Engineer: One phenylalanine stands out on this Bacillota acyltransferase, since our 67-residue minibinder reaches it from both a strand and a helix.

The target is: EPYLISFGNNVHIASGVTFVNHDVTAYMFQNMDNKKYKMRYGEIKIGDNVFVGTNSTILYDVKIGNNVIIGAGSLVNKSIPDGVIVGGVPCKIIGKFDDYKKRIEFIDNM

The starting binder is: EVIIFMSFVVYAPKPGTLYAEVNGRIIEVTKDESGLYVVRDFDDDSLLDEFDNLEDAFEYLNELANQ

Predicted starting complex, target first:
């Protein structure tokens, strides 16, 4: 059964982004033990004012909060709180959303 | 489908509505009250397809992008 990927308001997703909404390692274990294992999966929820950079991967059972920037090429393997910028593999908090927005506003006013 | 690769850019202004730019076309995907994802060409409002889940709609958009 497919899981829901859901978006809040004002969500922008660049190309090359991958959502991984299932964990199929159960098939490997079934082959090893010749018995049934339960598949794991979970919802991916994205809040308001979120940008997901190109070629990023978002794993299942992740909640991305509001006012979040995910840098290009990031692996999102856990939920992301409101108001941050993340990047890397696996992603880490590398800044604050409001700081970046203020920097862009300053550049525009120069 | 376990992995959903998106070869297109998505803008989701509000819950249940998103737009994808596919080969210069704007494609609208809306979730109706029954939970069905309705895929339309934005410019002429033509129905392209309907899906039970967003993941299948994204795969359709990928196929469209490769035409």
């Amino acid at each position: 059964e497919p899981y829901l990927i859901s978006f809040g308001n004002n969500v922008h997703i660049a190309s090359g982004v991958t959502f991984v909404n299932h964990d199929v390692t159960a098939y490997m274990f079934q082959n090893m033990d010749n018995k049934k294992y339960k598949m794991r999966y979970g919802e991916i929820k994205i809040g308001d004012n979120v940008f997901v950079g190109t070629n990023s991967t978002i794993l299942y059972d992740v909640k991305i909060g509001n006012n979040v920037i995910i840098g290009a090429g990031s692996l999102v393997n856990k939920s992301i709180p409101d108001g941050v910028i993340v990047g890397g593999v696996p992603c880490k908090i590398i800044g604050k959303f409001d700081d970046y927005k203020k920097r862009i506003e300053f550049i525009d006013n120069m | 489908e376990v992995i959903i690769f998106m070869s297109f850019v998505v803008y989701a202004p509000k819950p249940g509505t998103l737009y994808a730019e596919v080969n210069g076309r704007i494609i609208e995907v809306t979730k109706d009250e029954s939970g069905l994802y309705v895929v339309r060409d934005f410019d002429d409002d033509s129905l392209l397809d309907e899906f039970d889940n967003l993941e299948d709609a994204f795969e359709y958009l990928n196929e469209l992008a490769n035409q």

Analyst: That is target F7, beside an edge where two binder strands form backbone hydrogen bonds. All structures and outcomes here are computed, with no experimental check.

Engineer: Does F5R+M6L make the binder stick better?

Analyst: Yes, predicted binding improves, and this becomes the parent sequence. In the first strand, R5 stays against target G16 and adds a hydrogen bond to N55, which phenylalanine cannot offer. L6 keeps its backbone bonds and target F19 but leaves I13. Either substitution could be responsible.

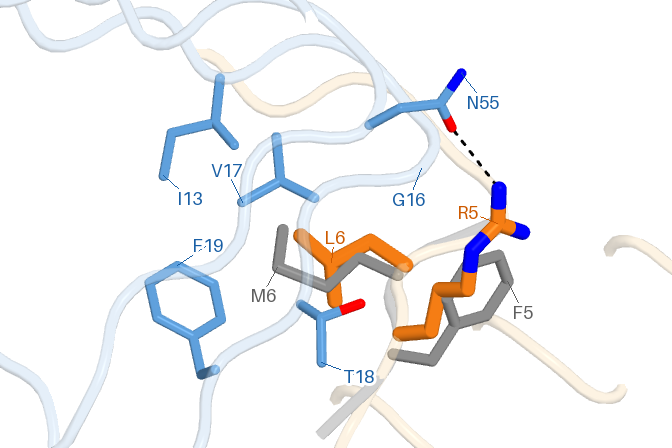
F5R+M6L near target G16, F19 and N55, with old side chains gray, new ones orange and target residues blue. Only one of the repeated predictions is pictured each time, with dashes for its possible hydrogen bonds; the discussion ignores those that don't recur across predictions.

Engineer: Your verdict on E1S: tighter, looser or the same?

Analyst: Tighter in the prediction, so it is kept. Both residues only graze target N21 from the binder's tip, leaving the gain unexplained.

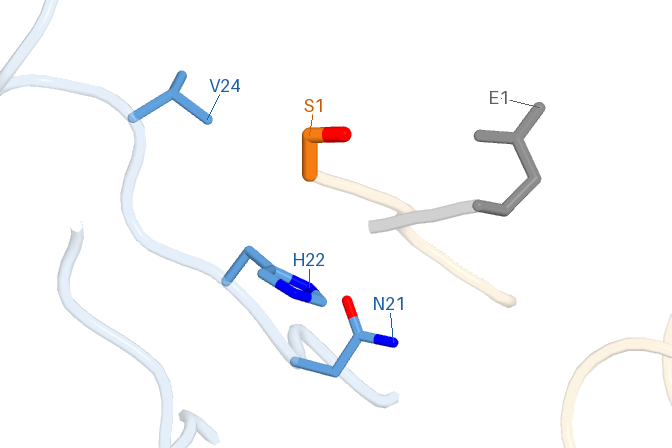
E1S near target N21, H22 and V24, with the old binder overlaid on the new pose.

Engineer: Is I4W+E55S an upgrade over the parent sequence?

Analyst: No, a predicted downgrade. W4 spreads over target Y3, I5, F19 and N21, but the shorter S55 in the helix gives up target L4 and I5. That loss, or the tryptophan's bulk, may outweigh the added contact.

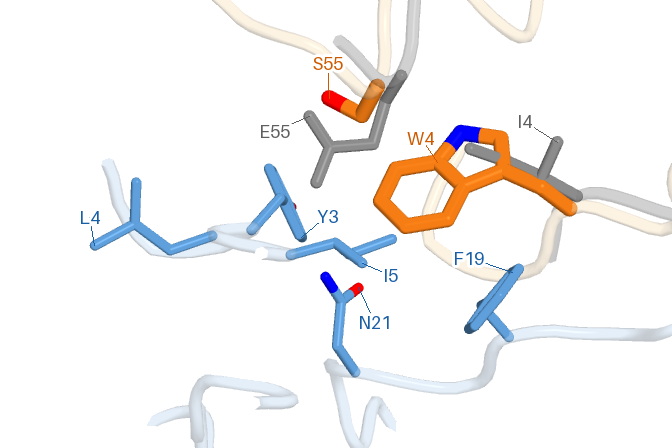
I4W+E55S beside target Y3, L4, I5, F19 and N21.

Engineer: Say whether L6K+V10A raises binding.

Analyst: It doesn't; predicted binding falls sharply, with no reliable pose. Binder L6 lay against target F19, and V10, in the second strand, against target I13. Adding charge to this greasy surface while shrinking a hydrophobic side chain plausibly undermines it.

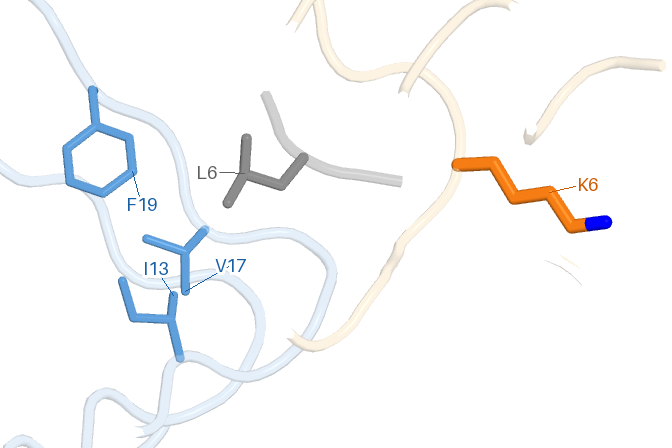
L6K near target I13, V17 and F19, with the variant overlaid on the earlier pose.

Engineer: Is the target held less tightly after V9L+K31I?

Analyst: No, about equally in the prediction, so neither is kept. L9 reaches target A14 and S15, while I31, in the fourth strand, loses lysine's hydrogen bond and packing with target Y3. The effects may cancel.

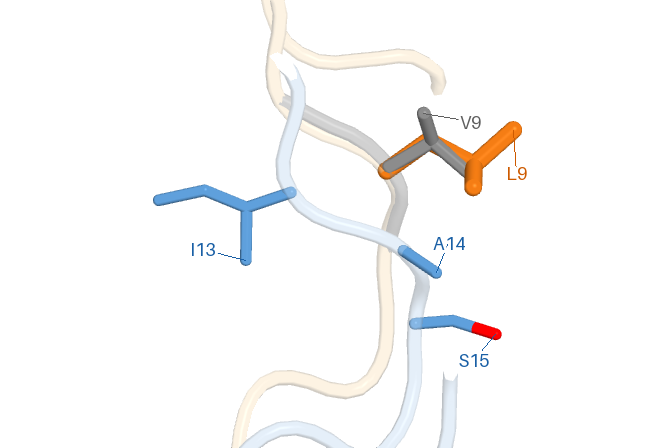
V9L beside target I13, A14 and S15.

Engineer: Does V10R improve binding?

Analyst: No, it is predicted to be far worse, and the binder finds no convincing placement. Valine covered target I13 and bonded to its backbone. A long, charged arginine probably fits that nonpolar spot badly.

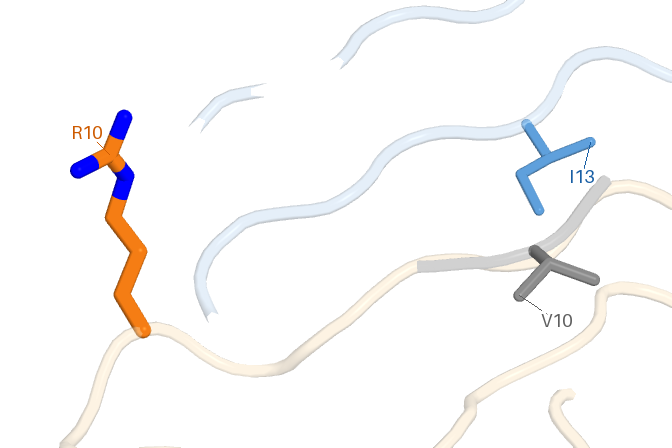
V10R near target I13, with the variant overlaid on the earlier pose.

Engineer: What is the verdict on R5I+I26K?

Analyst: Looser, as modelled. Binder I5 touches target G16 and T18 but cannot hydrogen-bond to N55, and binder I3 leaves target V20. Position 26 has no lasting target contact either way, though it could affect the fold.

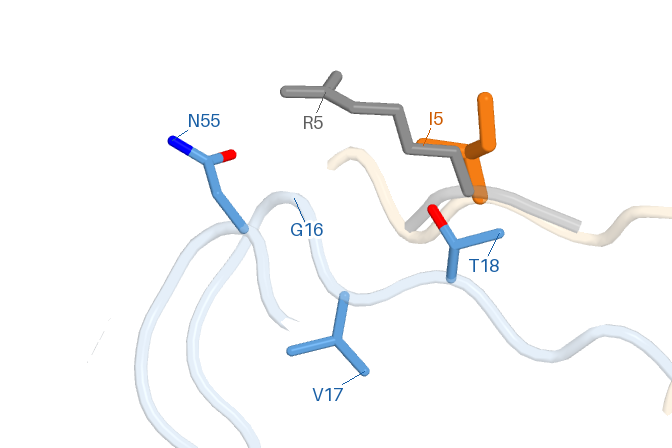
R5I beside target G16, T18 and N55.

Engineer: Is I3V+R5K a step up?

Analyst: No, a predicted sideways move, and the parent sequence stays. V3 still meets target V20, and K5 keeps target G16 without the N55 bond. That bond therefore seems dispensable, at least with a long, positive side chain here.

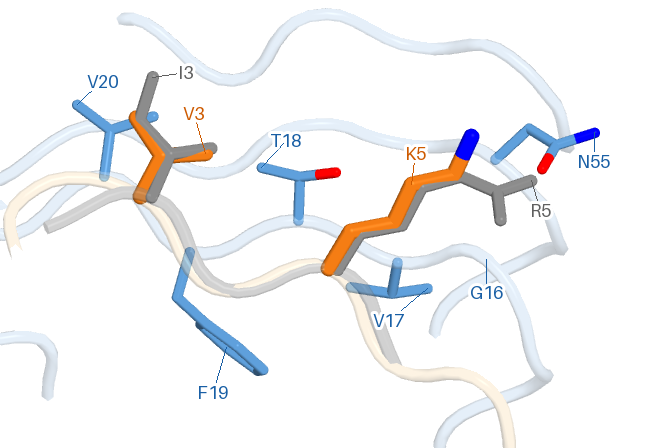
I3V+R5K beside target G16, V20 and N55.

Engineer: Tell me whether P13L+Y37H raises binding.

Analyst: It doesn't; predicted binding drops steeply and the pose becomes uncertain. Binder P13, just past the second strand, made a backbone bond to target N10, whereas Y37 only brushed target Y3. Proline's rigidity may shape that loop, but the substitutions aren't separated.

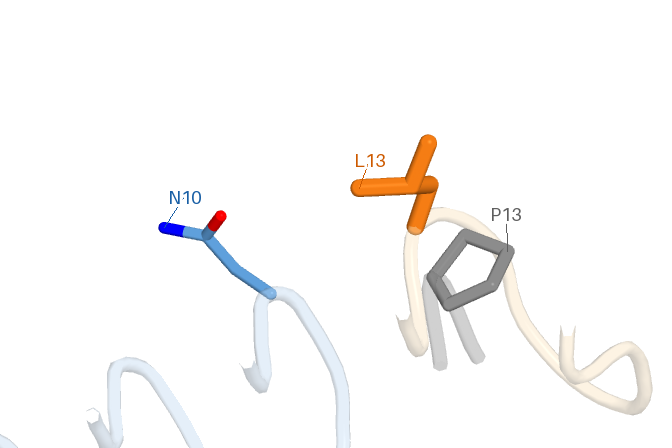
P13L beside target N10.

Engineer: Does P13T+K14E loosen the hold?

Analyst: Yes, greatly in the prediction, with no dependable pose. The proline goes again, and the charge reverses on a loop residue that skimmed target G8 and N9. Either could unsettle the pairing with target N10.

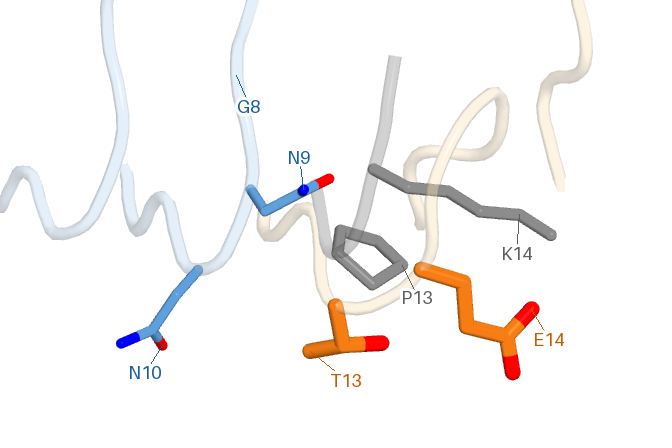
P13T+K14E beside target G8, N9 and N10.

Engineer: Does V10I help it stick?

Analyst: No, predicted binding stays roughly level, so valine remains. Isoleucine is similarly branched and nonpolar, and keeps the same packing and backbone bond with target I13.

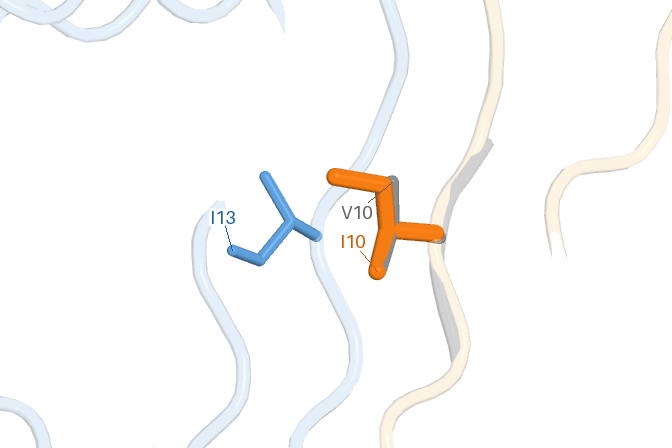
V10I beside target I13.

Engineer: Tighter, looser or the same with V2L+P13I?

Analyst: Looser, by prediction. L2 adds contact with target H22 and V24, and binder I13 retains the backbone bond to target N10. The contacts don't explain the decline, though every variant lacking this proline has fared worse.

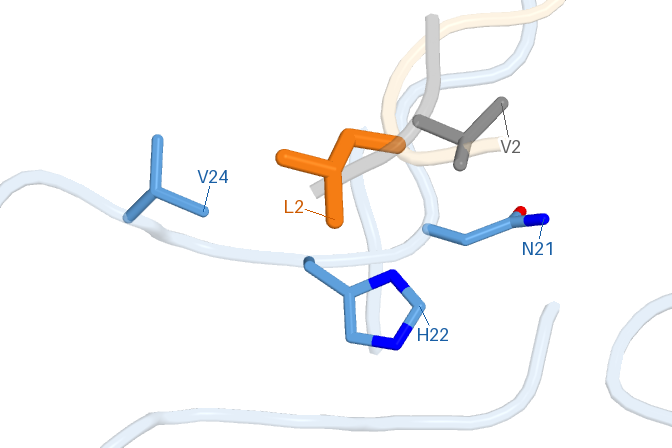
V2L beside target N21, H22 and V24.

Engineer: Is V10L+A12V an upgrade?

Analyst: Yes, a predicted upgrade, and the new parent sequence. L10 now spans target F7 and I13, while V12 adds target V11 to its F7 contact. Both keep their backbone bonds. Fuller hydrophobic packing from this strand apparently outweighs the helix's lost contacts with target I5 and F7.

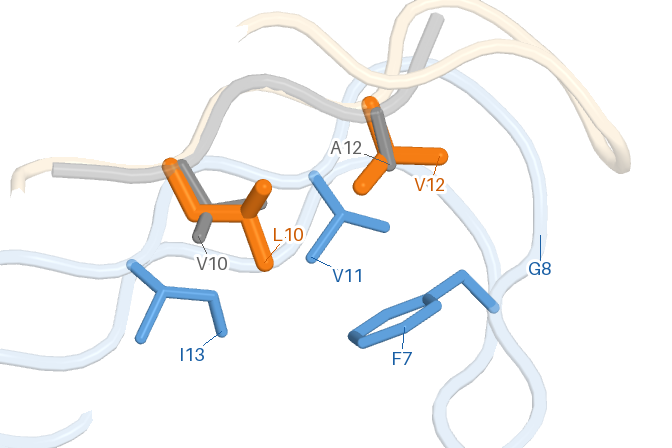
V10L+A12V beside target F7, V11 and I13.

Engineer: Say whether V2Y+I4L strengthens binding.

Analyst: It doesn't; predicted binding is about flat, and the pair is set aside. Y2 adds target V24, but L4 keeps only its backbone bond to target F19, and binder I3 slips off target V20. Gains and losses may balance.

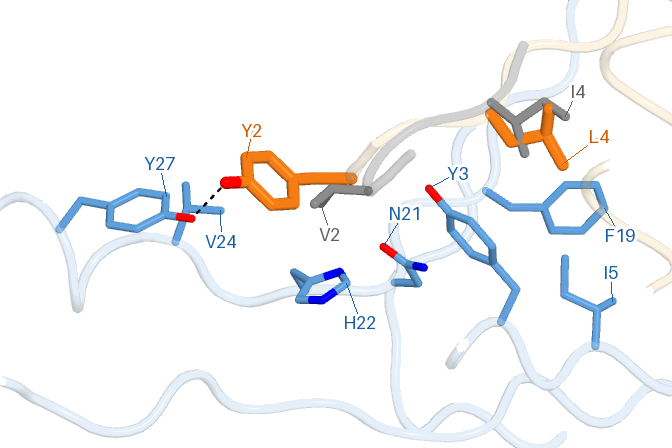
V2Y+I4L beside target F19, N21, H22 and V24.

Engineer: Is the target bound less tightly after V2Y+V9D?

Analyst: No, more tightly in the prediction, and both carry forward. D9 accepts a hydrogen bond from the backbone of target S15, which valine only grazed, and binder Y11 gains target N10. Y2 keeps valine's contacts with target N21 and H22. The new bond is a plausible cause, though untested alone.

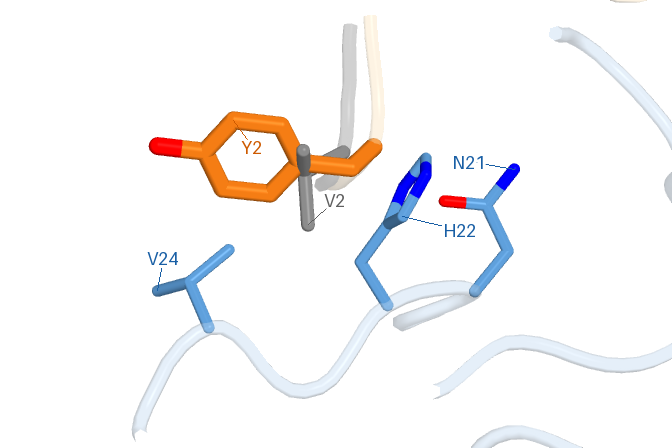
V2Y beside target N21, H22 and V24.

Engineer: Does Y2L+Y11I give a better grip?

Analyst: No, predicted binding worsens. L2 adds a backbone bond with target H22, I11 shifts from target N10 to H12, and binder L6 and D9 gain contacts. None of that explains the drop, though the broad tyrosine rings may fit better.

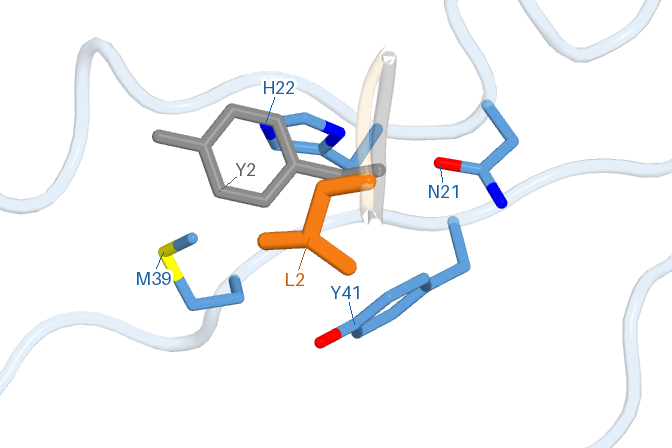
Y2L beside target N21, H22, M39 and Y41.

Engineer: How do you call I3Y+L18F?

Analyst: Tighter, as computed, so it becomes the parent sequence. Binder Y3 covers target T18 as well as V20, and F18, in the third strand, puts an aromatic ring against target F7. Binder Y2, R5 and L6 also gain contacts. Either larger side chain could be improving the fit.

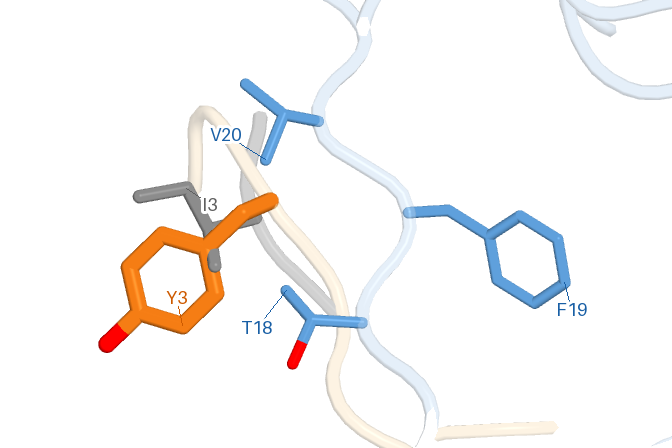
I3Y beside target T18, F19 and V20.

Engineer: Is Y2Q+R5N an advance on that?

Analyst: No, a predicted step down. Q2 loses target H22. N5 hydrogen-bonds to target T18 and the G16 backbone, but surrenders arginine's packing and its bond to N55. Binder I4 also loses packing with target F19. The new bonds seemingly cannot repay the lost coverage.

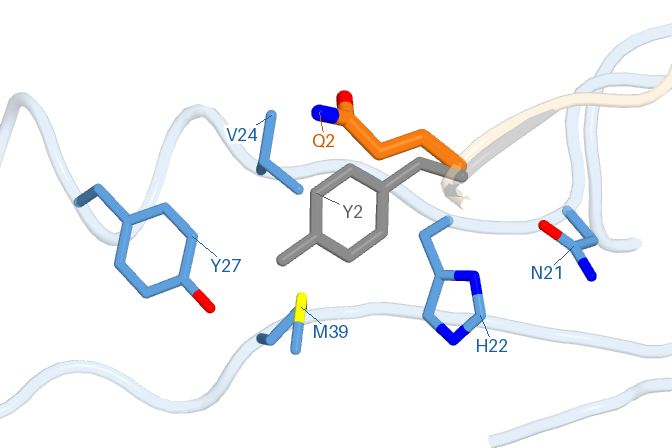
Y2Q+R5N near target N21, H22 and V24.

Engineer: Which design comes out best?

Analyst: The one carrying E1S+V2Y+I3Y+F5R+M6L+V9D+V10L+A12V+L18F. It has a confidently modelled interface and is predicted to bind far better than the start.

Its sequence is: SYYIRLSFDLYVPKPGTFYAEVNGRIIEVTKDESGLYVVRDFDDDSLLDEFDNLEDAFEYLNELANQ

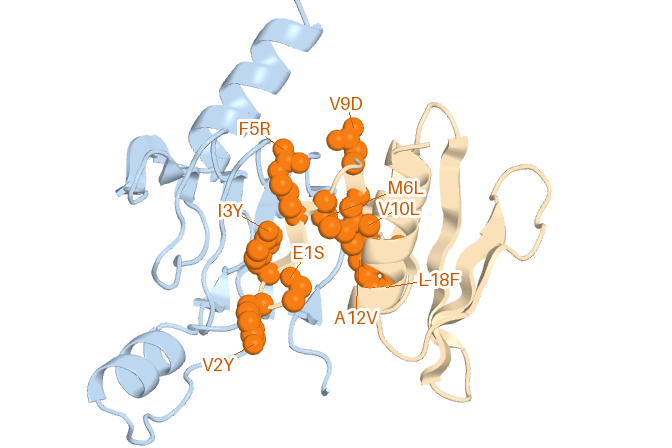
The final complex, with the target pale blue, the binder pale orange and side chains changed from the start as orange spheres.

Engineer: So what does this target want from a binder?

Analyst: The predictions favor backbone pairing along target N10 to N21, through binder positions 2, 4, 6, 10, 12 and 13. Beside it, they favor hydrophobic cover for target F7, I13 and F19, supplied by binder I4, L6, L10, V12 and F18, with L54 and F58 from the helix.

They also lean toward tyrosines at binder 2, 3 and 11, a long positive side chain at 5, a hydrogen-bond acceptor at 9 and proline at 13. Most of these preferences come from paired substitutions, so individual credit is uncertain. The clearest thing to avoid is arginine at binder 10; charge at 6 and replacing the proline also look risky. Extra contacts alone do not guarantee better predicted binding.